The target, a DUF6176 family protein from Actinomycetes, presents a mixed surface to a binder. Tryptophan, tyrosine, leucine, isoleucine and proline side chains form a greasy, partly aromatic area, which rewards nonpolar contact. Close beside it sit several acidic residues, with a histidine and a lysine among them. A good binder must therefore bury hydrophobic surface while keeping its charges sorted: positive groups suit the acids, and negative groups risk repulsion unless they find a partner. The structures and binding effects described here were all computed, and none was measured in a laboratory.

The binder is a nanobody, and residues are numbered sequentially along each chain rather than by an antibody scheme.

Target sequence: MRVELTRFRVQAGKQEEVAEWMEFLRSHMEAVQETLEPEQMYVETIFSETLDGIDYLYWYSVRGEGGTDLYESSHWLDAKHIEFWKSCIDPAFTPVDLTAQVTMMPARVIDSMHPLPQKQSPGSLPERKH

Starting nanobody: DVQLVESGGGLVQPGGSLRLSCAASGRTFSIPLMGWFRQAPGKEREFVVAIDWDGNTKDAVSLEGRFTISRDNAKNTVYLQINSLRPEDTAVYYCASGGSFDEELVEPPDYWWYWGQGTLVTVSS

This is the structural model for those sequences.
């Protein structure tokens, strides 16, 4: 299990695009959830802050080992997510990777954080094609 | 964090070819731009080539197209193909990840956020 928190700076004047980005994620949550399982992403939360007129986004994640990465997903949602990231995130600001000191959660939550079964037969349940 | 691990460096003769690999892991949506830099002894780190998420590439004009980047999204890996190797290509080659493909921002190392440890390429007869 890896717990990460990273601070990114938002480009000046991109507040409306950031809001559109967050709404895009909220309005497509079912599709987002489909991308999280292959990545072994148990929790992903985006926080925002405005400090002295400068906007920041904080990316908090709890991941398992051996998950697939964004580049392995060719899903249209991931492509759109990257477009927003390019438009909104300030490349001149080196992200701040915060060190996780302690992560506390109930044992039942820890016990739920296991890799999904792999190599399920594709023919176990027929899919409707459209 | 993003972790980048280079491999494939070694000793080659002038005129030869070499393929370097860079495996990326960690928070991958923050690495839409991948690239290669190199640093010869006593010199500054210099830009070689970059590739974005769409597969567009930019290379350093001074390298005359001898360096080609490619990406395998299924393996989260980028490759550097080096052809027609010359003694002046002797350097430590670094994989990097950053956030800007802009022409003015892609070549300076300052705008690249994450770096591998490097792999040594030595070109000698």
């Amino acid at each position: 299990m890896r717990v990460e928190l990273t601070r990114f700076r938002v480009q000046a004047g991109k507040q409306e695009e950031v809001a559109e980005w967050m709404e895009f994620l909220r309005s497509h949550m079912e599709a987002v959830q489909e991308t999280l399982e292959p990545e072994q992403m148990y929790v992903e939360t985006i926080f925002s802050e405005t400090l002295d007129g400068i906007d920041y986004l904080y990316w908090y994640s709890v991941r398992g080992e051996g998950g697939t990465d964004l580049y392995e997903s060719s899903h249209w949602l991931d492509a759109k997510h990257i477009e927003f990231w390019k438009s909104c995130i300030d490349p001149a600001f080196t992200p701040v990777d915060l060190t996780a000191q302690v992560t506390m959660m109930p044992a039942r939550v820890i016990d739920s954080m296991h890799p999904l079964p792999q190599k399920q037969s594709p023919g176990s349940l027929p899919e409707r094609k459209h | 964090d993003v972790q980048l691990v280079e491999s494939g460096g070694g000793l080659v003769q002038p005129g030869g070819s070499l393929r370097l690999s860079c495996a990326a892991s960690g928070r991958t949506f923050s690495i839409p731009l991948m690239g290669w830099f190199r640093q010869a002894p006593g010199k500054e780190r210099e830009f070689v080539v970059a590739i974005d998420w769409d597969g567009n590439t930019k290379d350093a004009v001074s390298l005359e197209g001898r360096f080609t980047i490619s990406r395998d999204n299924a393996k989260n890996t980028v490759y550097l193909q080096i052809n027609s190797l010359r003694p002046e290509d002797t350097a430590v080659y670094y994989c990097a990840s950053g956030g800007s493909f802009d022409e003015e921002l892609v070549e300076p190392p300052d705008y690249w956020w994450y770096w591998g440890q490097g792999t040594l390429v030595t070109v000698s007869s």

In the starting model, the binder's Trp113, in the third binding loop (CDR3), lay against the target's Trp85, Pro91 and Pro95, and its side chain hydrogen-bonded to the backbone of Pro91. In CDR1, the binder's Arg27 formed salt bridges with the target's Glu4 and Asp97, while Phe29 covered Trp59 and Leu70. Trp53, in CDR2, met the target's Tyr71, Ile82 and Lys86.

The first mutant combined p.Gly26Trp and p.Arg27Asn, neighbours in CDR1, and was predicted to leave binding about the same. Arg27 lost both salt bridges and its hydrogen bond to the target's Thr6; Asn27 only grazed Arg63, and Trp26 made slight contacts with Glu4 and Arg63. The binder also shifted in the model, so the contacts do not show what offset the lost charge pairs. The parent was kept.

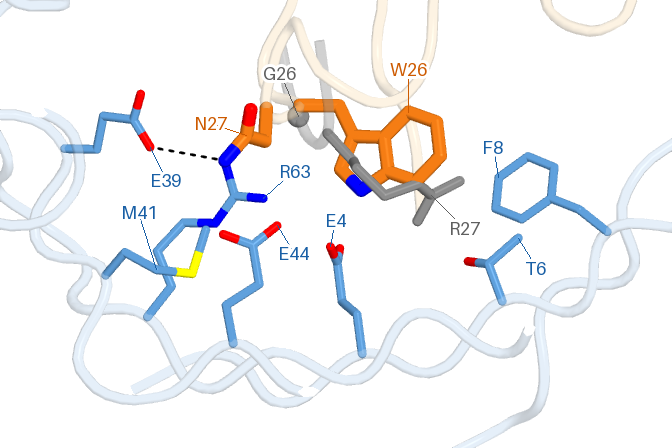
Close-up of p.Gly26Trp and p.Arg27Asn, with the old side chains gray, the new ones orange and target residues including Glu4, Thr6, Glu44 and Arg63 blue. These views use one predicted model apiece and draw its polar contacts as dashes; the description keeps to bonds found in a majority of the models.

Next came p.Leu105Asn in CDR3, a swap of a greasy side chain for a polar one, with predicted binding essentially unchanged. Leu105 had only grazed the target's Pro91, and Asn105 made no lasting contact. There was probably little to lose at this position. Elsewhere, the binder's Trp113 gained the target's Ile89 while Pro32 lost Trp85 as the pose moved. The parent stayed in place.

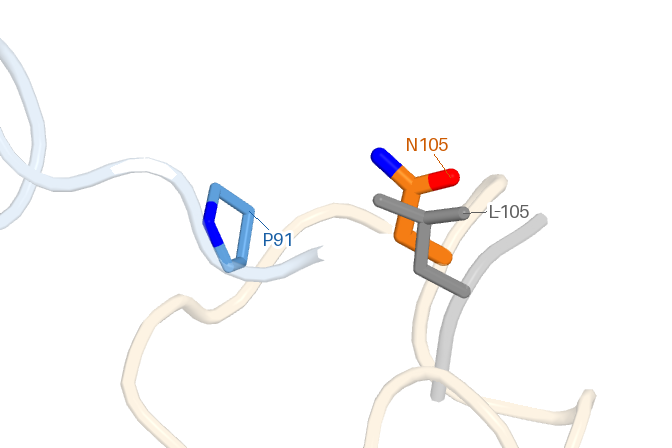
Close-up of p.Leu105Asn beside the target's Pro91.

Three mutations were then made together: p.Thr28Val and p.Ser30Thr in CDR1, and p.Trp113Asp in CDR3. The mutant was predicted to diminish binding greatly, and the parent was retained. No reliable placement emerged, so its new contacts cannot be read. In the parent, Trp113 covered the target's Trp85, Pro91 and Pro95; a small, charged aspartate is poorly suited to that greasy area, which may explain part of the loss. The three effects were not separated.

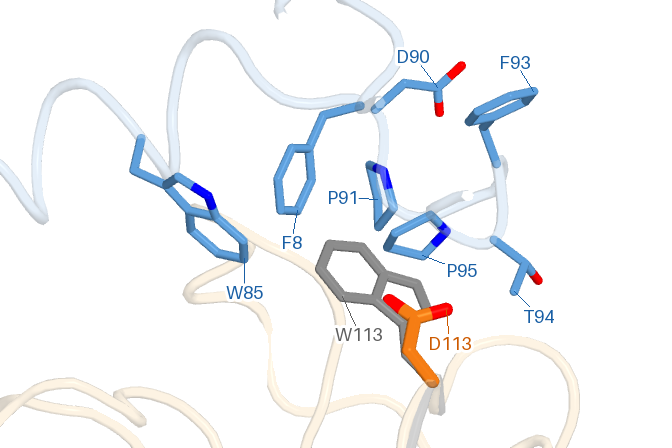
Close-up of p.Trp113Asp laid onto the earlier design's pose, with the target's Trp85, Asp90, Pro91 and Pro95 among the residues drawn.

In CDR1, p.Pro32Phe was predicted to boost binding, and this mutant became the new parent. Both the old proline and the new phenylalanine lay against the target's Trp85. The larger aromatic ring probably offered that tryptophan more nonpolar surface, although the listed contact itself did not change.

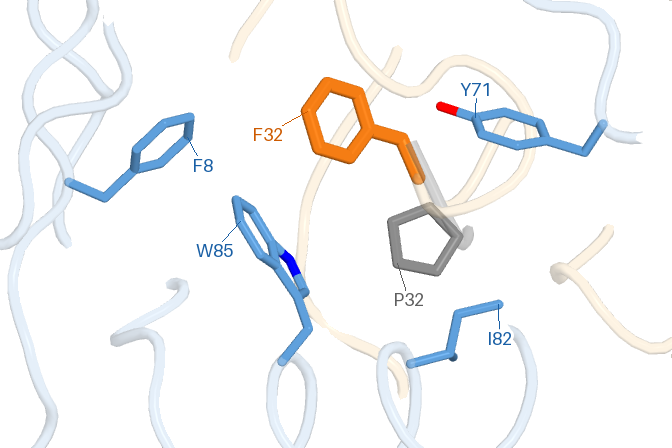
Close-up of p.Pro32Phe, showing the target's Phe8, Tyr71, Ile82 and Trp85.

The mutation p.Arg27Pro, also in CDR1, was predicted to diminish binding, so the parent remained. In this parent, Arg27 paired with the target's Glu44, hydrogen-bonded to Ser61 and the backbone of Trp59, and lay along Trp59. Pro27 kept only a contact with Glu4, while the neighbouring Phe29 gained Thr6. Proline cannot replace arginine's charge, but the neutral Asn27 had been tolerated alongside Trp26 in the earlier parent, so lost charge alone may not be the full explanation.

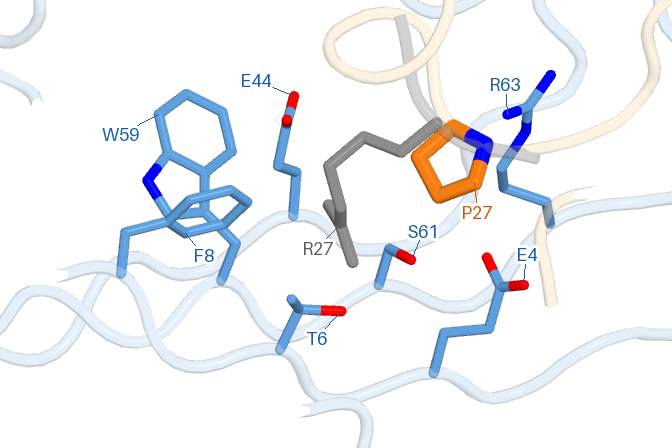
Close-up of p.Arg27Pro, with the target's Glu4, Glu44, Trp59 and Ser61 among the residues drawn.

The same p.Arg27Pro was next paired with p.Gly99Phe in CDR3. Predicted binding fell far below the parent, which was kept. Phe99 did reach the target's Trp85 and Lys86, where Gly99 had only skimmed Pro91. Yet the binder's Phe32 lost Trp85 and its Ser100 lost Pro91. Since p.Arg27Pro alone had cost less, Phe99 appeared to add to the damage, perhaps because its bulk displaced these neighbours.

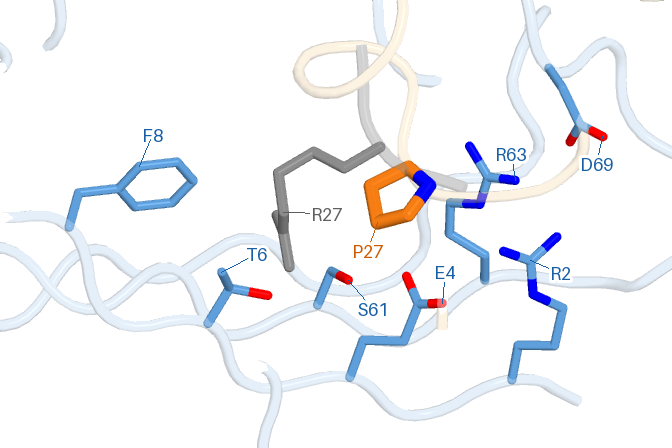
Close-up of p.Arg27Pro in the mutant that also carried p.Gly99Phe, with the target's Glu4, Thr6, Ser61 and Arg63 among the residues drawn.

The mutant with p.Ile31Met and p.Phe32Ile in CDR1 and p.Trp53Ile in CDR2 was predicted to boost binding; all three mutations were carried into the new parent. Ile32 kept the contact with the target's Trp85, and Ile53 met Tyr71 and Ile82, whereas Trp53 had touched Ala79 and Ile82. Met31 lost its predecessor's contacts with Ile82 and Trp85. Meanwhile, the binder's Thr28 and Phe29 both gained Leu70. Smaller nonpolar side chains may have let CDR1 settle closer, but the gain belongs to the trio, not to any one member.

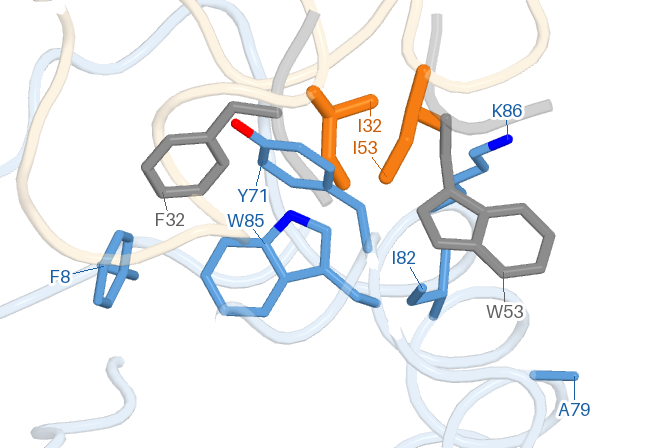
Close-up of p.Trp53Ile and p.Phe32Ile, with the target's Tyr71, Ala79, Ile82 and Trp85 among the residues drawn.

Another triple mutant joined p.Ile53Val in CDR2 to p.Gly99Val and p.Trp113Ile in CDR3. It was predicted to diminish binding greatly, leaving the parent unchanged. The model again lacked a trustworthy pose. In the parent, Trp113 spanned the target's Phe8, Trp85, Pro91, Thr94 and Pro95, with side-chain hydrogen bonds to the backbones of Pro91 and Phe93. Isoleucine is greasy but cannot form those hydrogen bonds, a plausible contributor to a loss that the three mutations share.

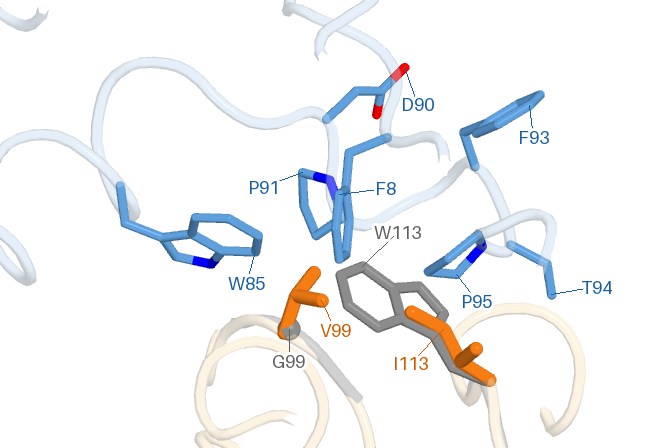
Close-up of p.Trp113Ile and p.Gly99Val laid onto the earlier design's pose, with the target's Trp85, Pro91, Phe93 and Pro95 among the residues drawn.

With p.Ile32Phe, the CDR1 phenylalanine returned on its own, and predicted binding diminished; the parent held. Phe32 touched more of the target than Ile32 had, adding Tyr71 and Ile82 to Trp85. However, the binder's Thr28 lost its hydrogen bond to the backbone of Leu70, Phe29 lost Ile82 and Asn76 lost its hydrogen bond to Asp69. Phenylalanine had improved on proline earlier, but beside Met31 and Ile53 its bulk may have fitted less well.

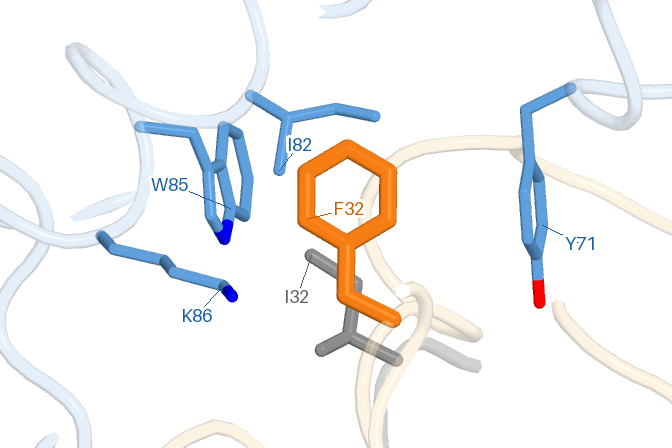
Close-up of p.Ile32Phe, showing the target's Tyr71, Ile82, Trp85 and Lys86.

For p.Phe29Gly, still in CDR1, weaker binding was predicted, and the parent was kept. Phe29 had covered the target's Trp59, Leu70, His81, Ile82 and Trp85; Gly29 merely brushed Trp85. Removing the side chain probably left nonpolar surface uncovered. Thr28's contacts with Leu70 disappeared too.

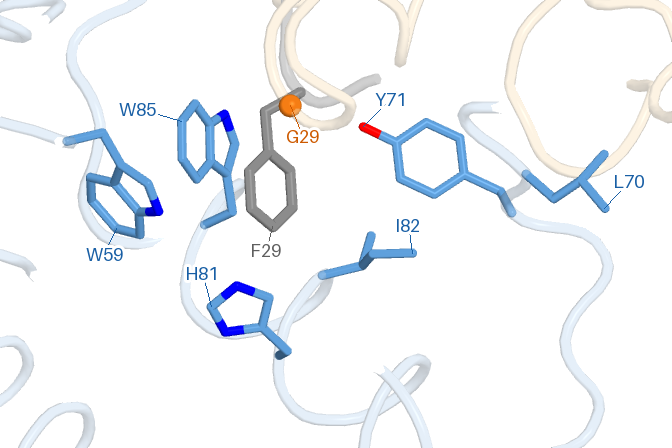
Close-up of p.Phe29Gly, with the target's Trp59, Leu70, His81 and Trp85 among the residues drawn.

Then p.Ile32Phe was combined with two CDR3 mutations, p.Ser100Ile and p.Trp113Met. This mutant was predicted to bind far more weakly, and the parent stayed. Ile100 gained the target's Trp85 and Ile89 while retaining Pro91, but Met113 kept only Pro95 of Trp113's broad set of contacts. Methionine lacks the aromatic ring and hydrogen-bonding ability of tryptophan, which may have mattered. The pose shifted, and p.Ile32Phe alone had already been unfavourable, so the blame cannot be divided.

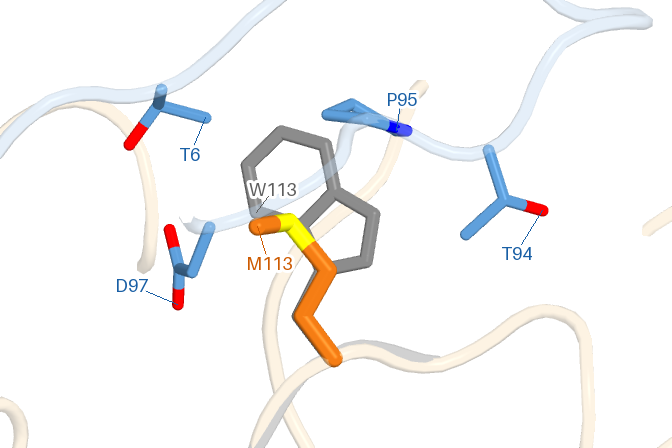
Close-up of p.Trp113Met, with the old binder laid onto the new pose and the target's Thr6, Thr94, Pro95 and Asp97 drawn.

In the mutant with p.Thr28Gly and p.Phe29Glu, adjacent in CDR1, binding was predicted to improve, and both mutations passed into the new parent. Gly28 gave up Thr28's hydrogen bond to the backbone of the target's Leu70. Glu29 stayed against Leu70, His81 and Trp85 and added a hydrogen bond to His81, despite sitting near the like-charged Glu44. The binder's Arg27 now paired with Glu44, which may have eased that repulsion. The two mutations were not tested apart.

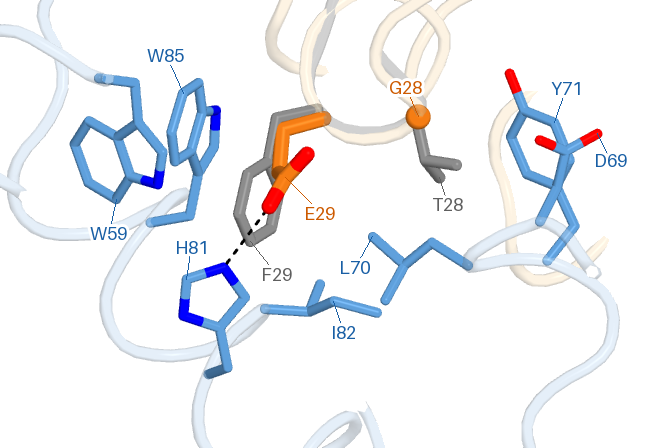
Close-up of p.Phe29Glu and p.Thr28Gly, with the target's Leu70, Tyr71, His81 and Trp85 among the residues drawn.

The pair p.Gly26Ala, in CDR1, and p.Tyr114Asp, in CDR3, was predicted to diminish binding severely. The parent was therefore retained. Tyr114 had lain against the target's Asp97 and hydrogen-bonded to it. An aspartate there would place negative charge near negative charge, a likely problem, although no dependable pose was available to confirm it and Ala26 may have contributed.

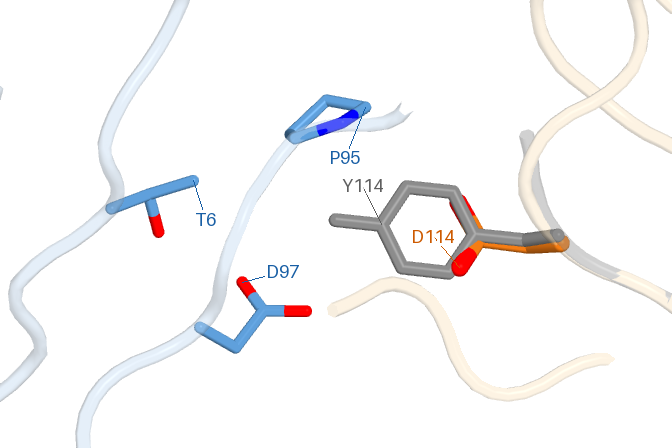
Close-up of p.Tyr114Asp laid onto the earlier design's pose, showing the target's Thr6, Pro95 and Asp97.

The next mutant carried p.Gly28Val and p.Glu29Leu in CDR1 with p.Tyr111Gln in CDR3, and its predicted binding was worse; the parent remained. Val28 and Leu29 made ample nonpolar contact, including with the target's Leu70. But Leu29 could not keep Glu29's hydrogen bond to His81, the binder's Arg27 lost its salt bridge with Glu44, and Gln111 only skimmed Pro91 and Ala92. Lost polar pairing may have outweighed the added grease, though the three contributions remain entangled.

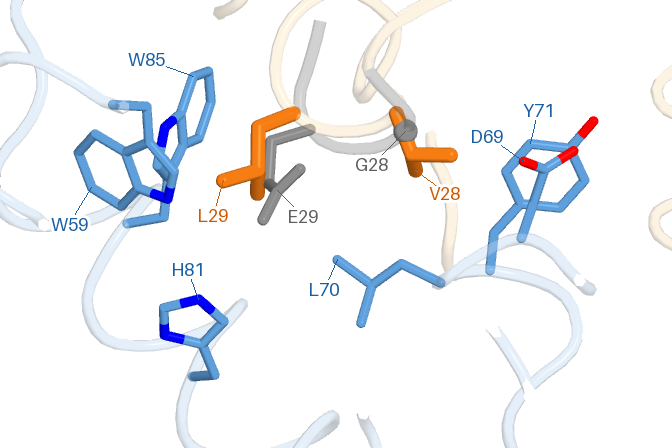
Close-up of p.Glu29Leu and p.Gly28Val, with the target's Trp59, Leu70, His81 and Trp85 among the residues drawn.

Together, p.Ser30Ala in CDR1 and p.Ser100Arg and p.Tyr114Ala in CDR3 were predicted to diminish binding greatly, so the parent was kept. Arg100 held the target's Pro91 and gained a hydrogen bond to Gln11. Ala114, however, lost all lasting contact with Asp97, since alanine cannot supply tyrosine's side-chain hydrogen bond. The binder's Trp113 also lost Trp85, and the separate costs are unknown.

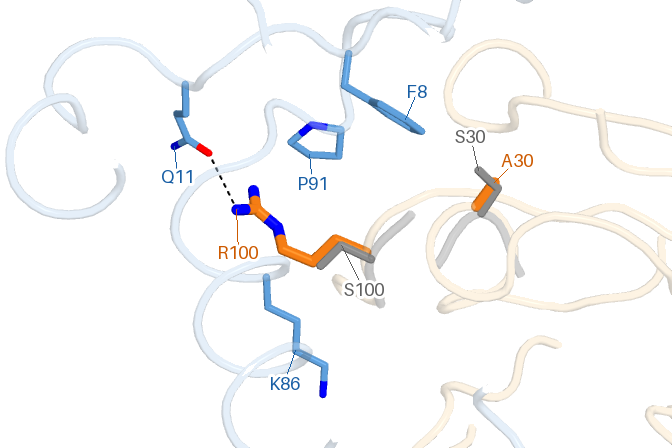
Close-up of p.Ser100Arg and p.Ser30Ala, showing the target's Phe8, Gln11, Lys86 and Pro91.

A milder CDR3 mutation, p.Ser100Thr, was predicted to leave binding about level with the parent, which was not replaced. Both side chains rested against the target's Pro91. Threonine is only slightly larger than serine and keeps its hydroxyl group, consistent with so small an effect.

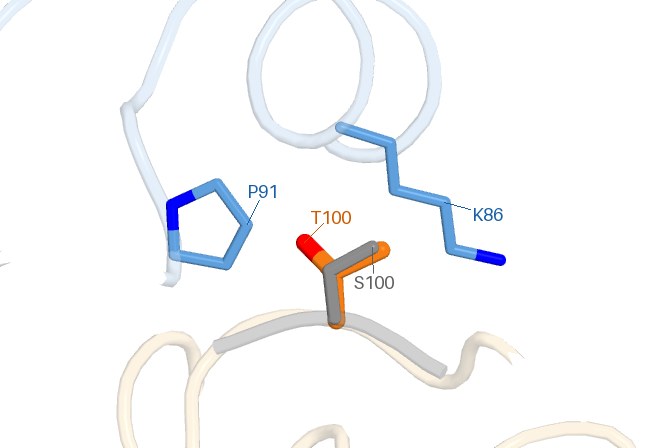
Close-up of p.Ser100Thr, showing the target's Lys86 and Pro91.

With p.Gly99Asp in CDR3, predicted binding dropped sharply, and the parent was retained. Asp99 made only light contact with the target's Trp85 and Pro91, a nonpolar setting that offers little to a negative charge. The pose also moved: the binder's Met31 and Arg71 lost their hydrogen bonds to Tyr71, and Asn76 lost its contact with that residue.

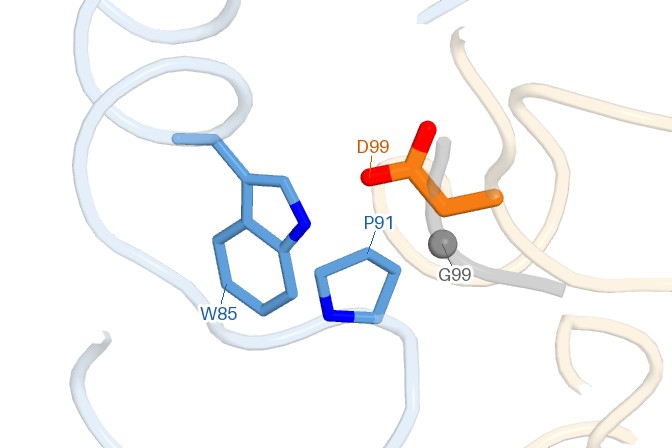
Close-up of p.Gly99Asp, showing the target's Trp85 and Pro91.

The best design was therefore the mutant that introduced Gly28 and Glu29 on top of Met31, Ile32 and Ile53. It was predicted to bind far better than the starting nanobody, with a confidently modelled interface.

Final nanobody: DVQLVESGGGLVQPGGSLRLSCAASGRGESMILMGWFRQAPGKEREFVVAIDIDGNTKDAVSLEGRFTISRDNAKNTVYLQINSLRPEDTAVYYCASGGSFDEELVEPPDYWWYWGQGTLVTVSS

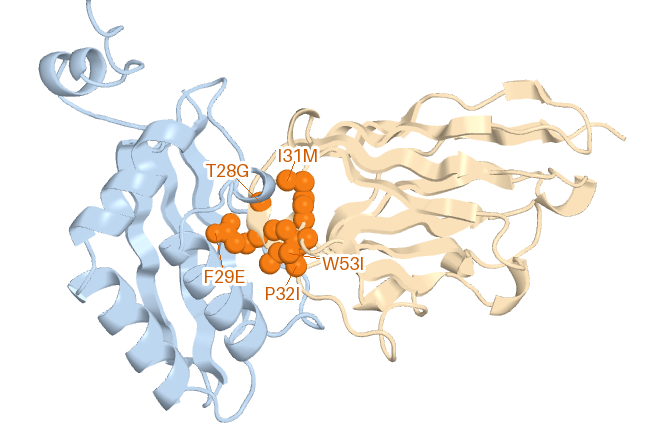
The whole final complex, with the target pale blue, the binder pale orange and the side chains that differ from the start shown as orange spheres.

Overall, the predictions favored a binder that covers the target's Trp85 and Pro91 with nonpolar surface and meets its polar rim with matched partners. In CDR3, Trp113 appeared central: aspartate, isoleucine and methionine there all accompanied large losses, though always alongside other mutations. Tyr114 seemed worth keeping for its hydrogen bond to Asp97, with the same caution about combined changes. Gly99 was best left small, since phenylalanine, valine and aspartate all appeared in much weaker mutants, and aspartate did so alone. Position 100 tolerated serine or threonine.

In CDR1, position 32 wanted a nonpolar side chain against Trp85; isoleucine was favored over phenylalanine once Met31 and Ile53 were present. Position 29 needed a side chain that reaches Leu70, His81 and Trp85. Glycine was too small, and glutamate worked when paired with Gly28. Arg27 was a sensible partner for Glu44, and proline was a poor substitute, but the near-neutral asparagine mutant showed that the charge was not strictly essential in every setting. In CDR2, Ile53 suited Tyr71 as part of a successful trio. The main things to avoid were unpaired negative charge near Asp97 or the greasy patch, bulk at position 99, and the assumption that more contacts must mean tighter predicted binding.